# A nanobody against a Myroides DUF2185 protein

The target is a DUF2185 domain-containing protein from Myroides, or possibly one domain of it. Its site combines hydrophobic and polar side chains on strands with charged residues, mostly acidic, on loops and helices.

Target sequence: MKIENEQENKAVITSRDIINGKSFISYVYYDEDGDWQFFDGETIKEQDAAVISIQQILTLDTSLRNLPEMEIDTCVTRNSVGDTWQIG

Starting nanobody (VHH): DVQLVESGGGLVQAGGSLGLSCAASGTLSSLGIVGWYRQAPGKQREMVATSLSRRIQNYADSAKGRFTISRDNAKNTVYLQMNSLKPEDTAVYYCNYIEYLWGDDYDDYWGQGTQVTVSS

Co-folded model of the target and the binder:
Amino acid sequence: MKIENEQENKAVITSRDIINGKSFISYVYYDEDGDWQFFDGETIKEQDAAVISIQQILTLDTSLRNLPEMEIDTCVTRNSVGDTWQIG
Amino acid sequence: DVQLVESGGGLVQAGGSLGLSCAASGTLSSLGIVGWYRQAPGKQREMVATSLSRRIQNYADSAKGRFTISRDNAKNTVYLQMNSLKPEDTAVYYCNYIEYLWGDDYDDYWGQGTQVTVSS
């Protein structure tokens, strides 16, 4: 799945720190259910999670259009905003 | 509304194993977080394990390597496999489900608990 082929109003989960610009997306998971997860690492506190749309997350970080074709249960990571995504 | 019912608790010898189940009355969202918490007498409730997905899971230090959380969304059921049990694992175990609404709003659901007693 390429993220730009998703419906704009599809719900995705991320963190408040990413929404507020306090951290950047370094971990993307196209999970076992075909849902998208966007975090700044693999550890998350439950109260830090937030649900937004595909349109909203792509507005927050346009570099997500550079994500590779994602298969179910695949994650990718990067070290900085300008880096190439690495399949994990 | 989602109702959670835990089962599988009981008395077990130290070193033994026990599997807990949590049945949900409604659909568990794939964007929701499921968890197991426990409360021993005279102590505050503490996190044991949480899971958003197979890759995003958290464990208390006391549970790492011994306990495994899992979920079966087709059955709307959450599991906790507990191995190498110790007397200090004795507690009431609670199932928890966090259903995220849009933004940072969420609903928080708790079961009634199931007693686990580990004898020495």

All structures and outcomes here are computed, not measured, and may be mistaken. Numbering is sequential along each chain, without an antibody scheme, and residues belong to the binder unless marked as the target's. Each trial modifies the best design so far, called the baseline.

## CDR2 and the target's strands

Trial 1 combines S29->T, I56->T and L101->G. S29 has no lasting partner, I56 lies against target Y27 and I44, and L101 grazes target V51. The result scores above the starting design and becomes the baseline. T56 hydrogen-bonds to target Q37 and R55 gains a salt bridge to target D73, while S53 loses target Y29 and N73 loses target D33. The new polar pairings may help, though no replacement is tested alone.

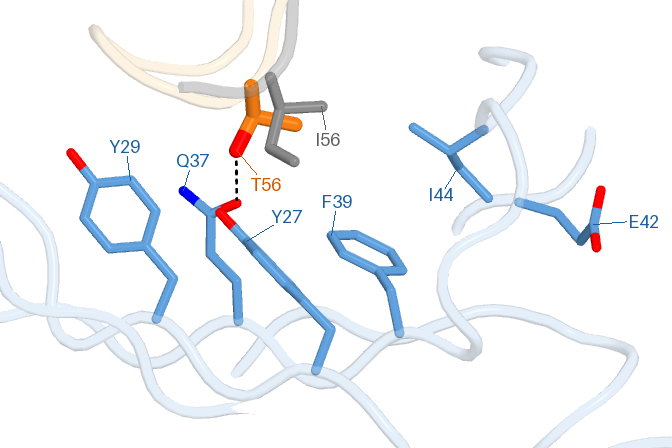
I56->T near target Y27, Q37 and I44, with the old side chain gray, the new one orange and target residues blue. Dashes in these pictures mark polar contacts in a single prediction; the description keeps to bonds found in a majority of the models.

Trial 2 makes S53->E, replacing a serine hydrogen-bonded to target Q37. It scores far below the baseline. No reliable binding arrangement emerges; glutamate may be too long here, or repelled by the target's acidic D31, E32 and D33.

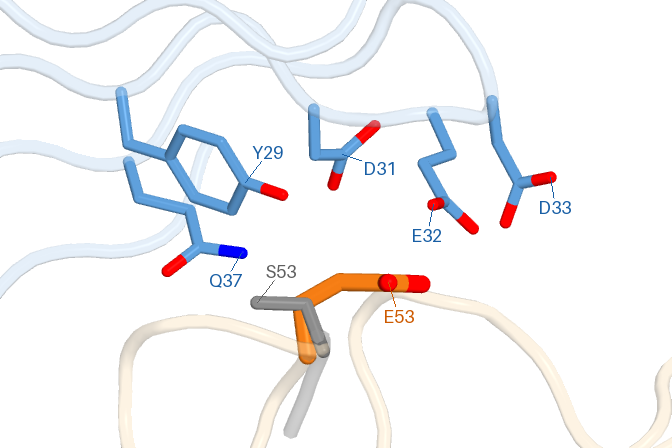
S53->E beside target D31, E32, D33 and Q37.

In trial 3, R55->W replaces an arginine that rests on target Y29 and C75 and engages both the backbone and the charge of target D73. The design falls far below the baseline and cannot be placed with confidence. A rigid, neutral ring probably substitutes poorly for a flexible cation.

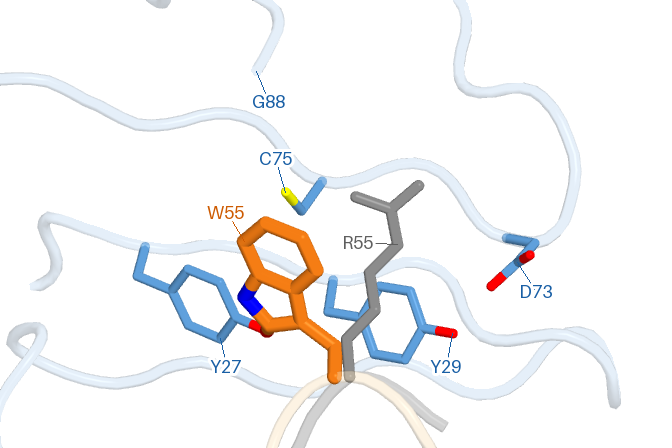
R55->W near target Y29, D73 and C75.

Trial 4 tests L52->F, where leucine nestles against target I13, Q37 and F39. This scores below the baseline. The modelled complex is uncertain, but the space may suit a branched side chain better than a larger, flat ring.

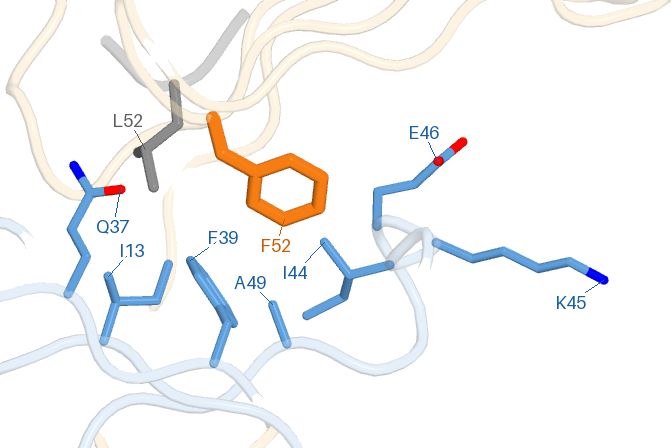
L52->F among target I13, Q37 and F39.

## CDR3 around target V51

Trial 5, Y100->A, removes a tyrosine that covers target I13, A49 and V51 and hydrogen-bonds to the backbone of target E46. The variant scores far below the baseline, with no dependable placement. Alanine presumably leaves the hydrophobic patch uncovered, and its side chain cannot supply the bond.

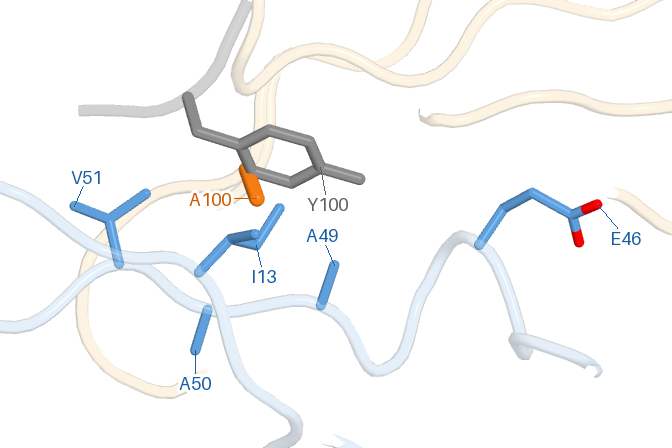
Y100->A with target I13, E46, A49 and V51.

Trial 6 joins Y100->W at that patch with D104->Y and Y106->E. D104 forms a salt bridge with target R16, and Y106 brushes target Q47. Together they score below the baseline. The geometry is unresolved, so crowding by tryptophan and loss of the charge pair are only possible causes.

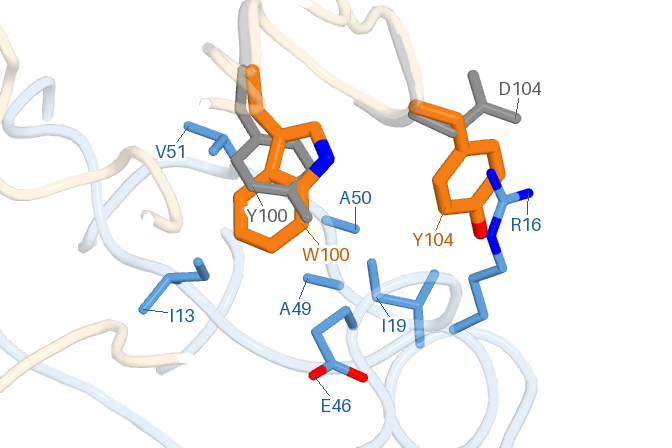
Y100->W and D104->Y near target I13, R16 and V51.

Trial 7 makes G101->R at a glycine that only skims target V51. It scores below the baseline. Arginine also makes little contact there, and I33 gains contact with target I44; neither observation explains the decline.

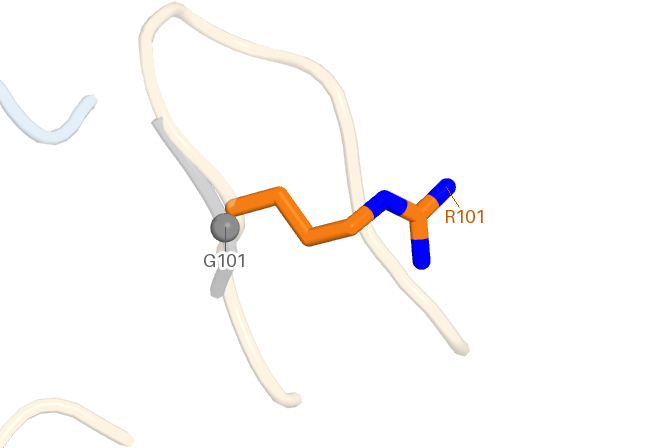
G101->R, with no target residue close enough to be drawn.

## CDR1 and the acidic residues

Trial 8 brings T29->S, S30->R and I98->V. T29 has no steady contact, S30 touches target D33 and hydrogen-bonds to target D35, and I98 in CDR3 leans on target E46. The combination scores above the baseline and is carried forward. R30 stays against target D33 and forms a salt bridge with target D35, V98 retains target E46, and L31 gains target V51. A cation plausibly suits this acidic loop, although its contribution is not isolated.

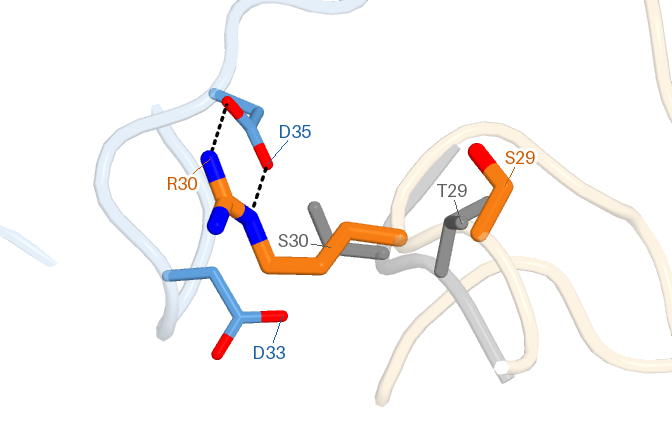
S30->R and T29->S with target D33 and D35.

In trial 9, I33->K replaces an isoleucine lying against target E46. The design scores far below the baseline. Lysine keeps that contact but forms no salt bridge, and L31 loses target I13 and V51. The likely cost is a partly buried, unpaired charge that disturbs neighbouring packing.

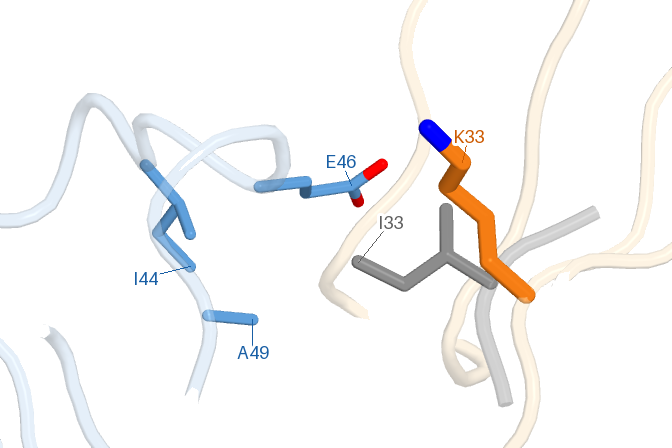
I33->K near target I44, E46 and A49.

## Target Q37 and the surrounding surface

Trial 10 combines R30->T, S53->F and G101->V. The old residues respectively pair with target D35, hydrogen-bond to target Q37 and graze target V51. This set lands far below the baseline and yields no trustworthy complex. Either the missing charge or the bulk at position 53 could contribute.

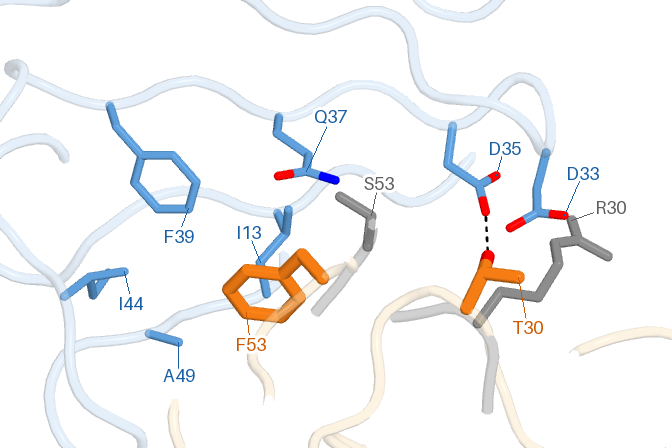
S53->F and R30->T with target D33, D35, Q37 and F39.

Trial 11 makes L52->M, S53->A and Y100->F. L52 and Y100 share target I13, while S53 and Y100 hydrogen-bond to target Q37 and E46 respectively. The variant scores far below the baseline. Its contacts are uncertain, but these conservative replacements remove both bonding hydroxyls, which may help position the loops.

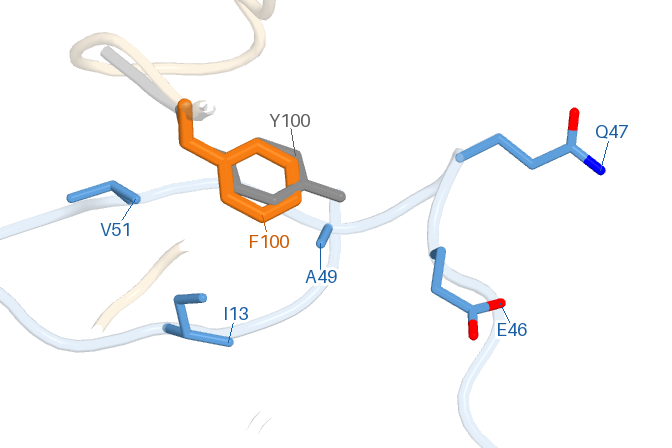
Y100->F beside target I13, E46, A49 and V51.

Trial 12 tests S53->T, at the bond to target Q37, with N96->Y and V98->P. N96 lightly touches target E46, and V98 rests against it. The outcome is a score far below the baseline, without a credible placement. Added bulk could crowd the interface, or proline could distort the base of CDR3.

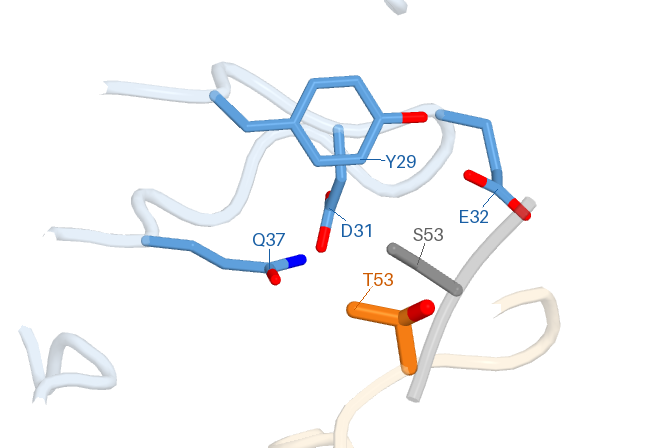
S53->T near target Y29, D31, E32 and Q37.

Trial 13 repeats L52->F, against target I13, Q37 and F39, and adds R54->L and G103->H. R54 has a backbone hydrogen bond to target E32 and a salt bridge to target D73; G103 pairs backbone to backbone with target V51. The design scores far below the baseline, its structure unresolved. The drop exceeds that of L52->F alone on an earlier baseline, suggesting a further cost from losing the cation or the glycine.

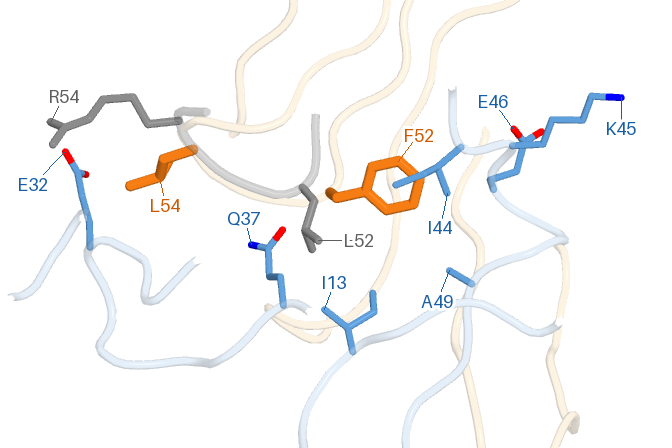
L52->F and R54->L with target I13, E32 and Q37.

## Aromatic and charged contacts across the loops

Trial 14 combines N58->D, Y100->L and W102->F. N58 brushes target T43 and I44, Y100 covers its hydrophobic patch, and W102 spans target A11, V51, I52 and S53. They score below the baseline. F102 keeps the same partners, but L100 reaches only target V51, L31 loses much of its packing, and D108 sits near the like-charged target E46. Poorer coverage and repulsion are plausible causes.

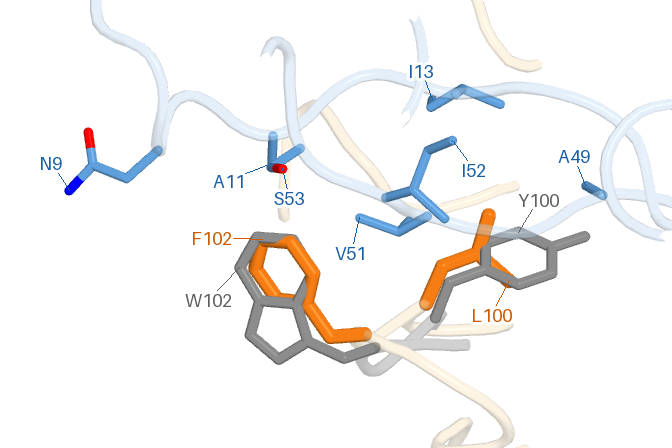
W102->F and Y100->L over target A11, I13, V51 and I52.

Trial 15 makes R55->K, where arginine contacts target Y29 and holds target D73 by a salt bridge and a bond to its backbone. Lysine scores above the baseline and is kept. It preserves the ring contact and the backbone bond, though not the salt bridge. Y106 settles against target Q47, and T56 loses a contact with target I44. The slimmer cation may fit better, but the contacts do not clearly explain the gain.

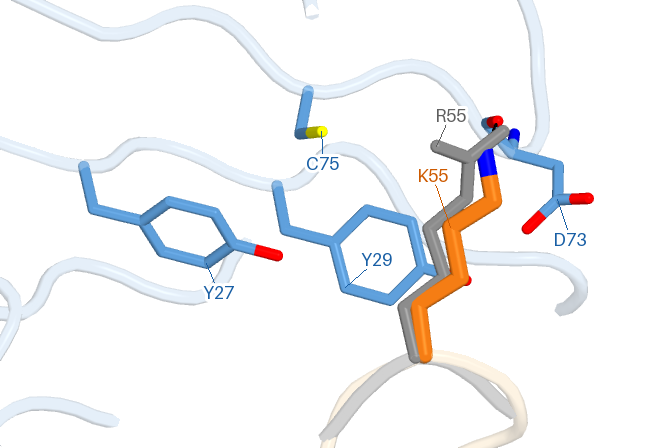
R55->K near target Y27, Y29 and D73.

Trial 16 brings L31->F, Y100->F and G101->D. L31 touches target A11, V12, I13, D35 and V51, Y100 links the hydrophobic patch to the target E46 backbone, and G101 skims target V51. This scores far below the baseline. F31 loses target V51 and F100 keeps only target A49. Y37 and V98 release target E46 as T50 engages it. The shared hydrophobic packing appears to loosen, although no single replacement can be blamed.

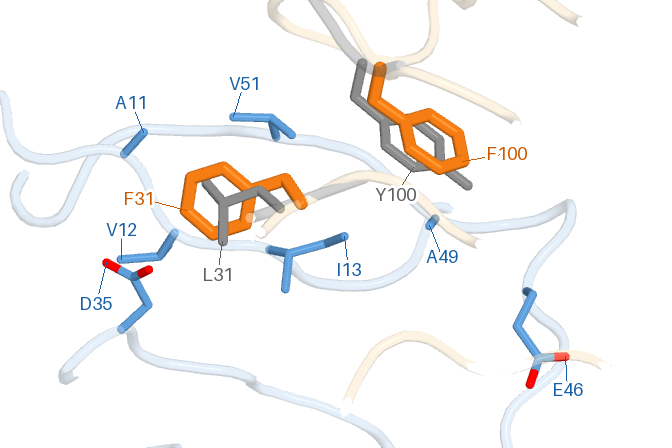
L31->F and Y100->F with target A11, I13, A49 and V51.

In trial 17, K55->W replaces the lysine contacting target Y29 and the backbone of target D73. The variant scores far below the baseline and has no reliable placement. Together with trials 3 and 15, this suggests a preference for a flexible, positive side chain.

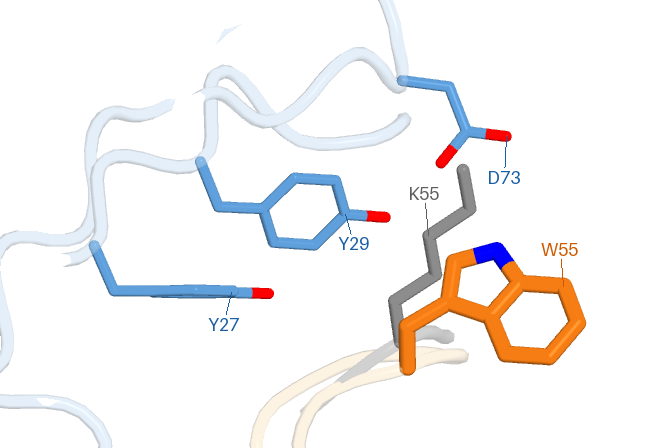
K55->W beside target Y27, Y29 and D73.

Trial 18 combines T50->H, R54->S and V98->G. T50 grazes target E46, V98 lies against it, and R54 engages target E32 and D73. The set falls far below the baseline. With the complex uncertain, a lost salt bridge and altered packing around target E46 remain conjectures.

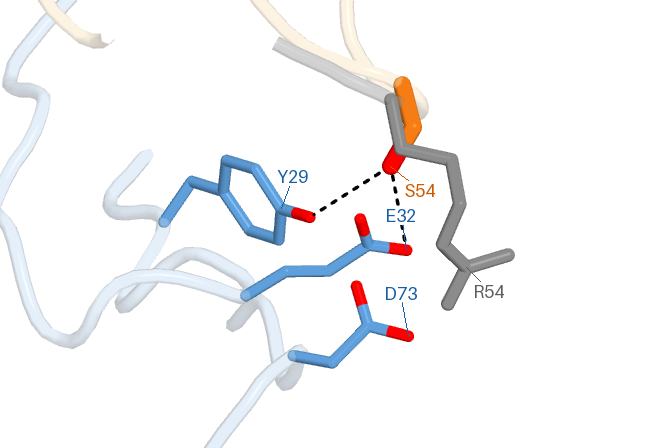
R54->S near target Y29, E32 and D73.

## The whole interface

The best design comes from trial 15 and scores far above the start, with a confidently predicted interface. It carries S30->R, R55->K, I56->T, I98->V and L101->G; position 29 is back to serine.

Final sequence: DVQLVESGGGLVQAGGSLGLSCAASGTLSRLGIVGWYRQAPGKQREMVATSLSRKTQNYADSAKGRFTISRDNAKNTVYLQMNSLKPEDTAVYYCNYVEYGWGDDYDDYWGQGTQVTVSS

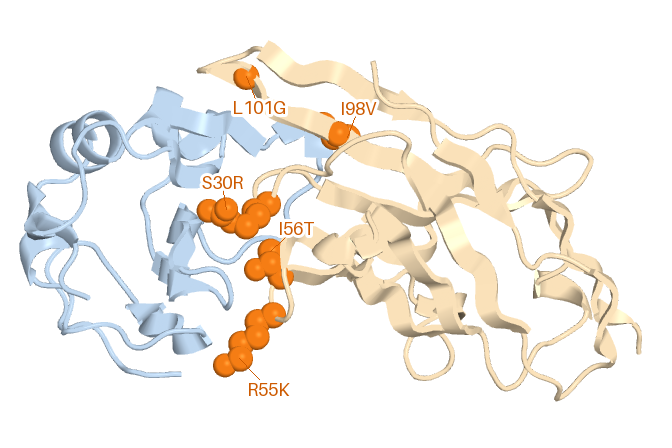
The final complex, with the target pale blue, the binder pale orange and side chains that differ from the start as orange spheres.

The predictions favor a hydrophobic centre of leucines at 31 and 52, tyrosine at 100 and a large aromatic at 102, covering target A11, I13, F39 and V51. Beside it, the small hydroxyl residues S53 and T56 bond to target Q37, and G103 pairs with the target backbone. Target E46 is met by aliphatic I33 and V98 and a hydrogen bond from framework Y37.

Around the edge, they favor complementary charges: R30 by target D35, R54 and K55 by target D73, and D104 by target R16. Single replacements argue against lysine at 33, phenylalanine at 52, glutamate at 53, tryptophan at 55, alanine at 100 and arginine at 101. Preferences at other positions rest on modelled contacts and combined replacements, and are less certain.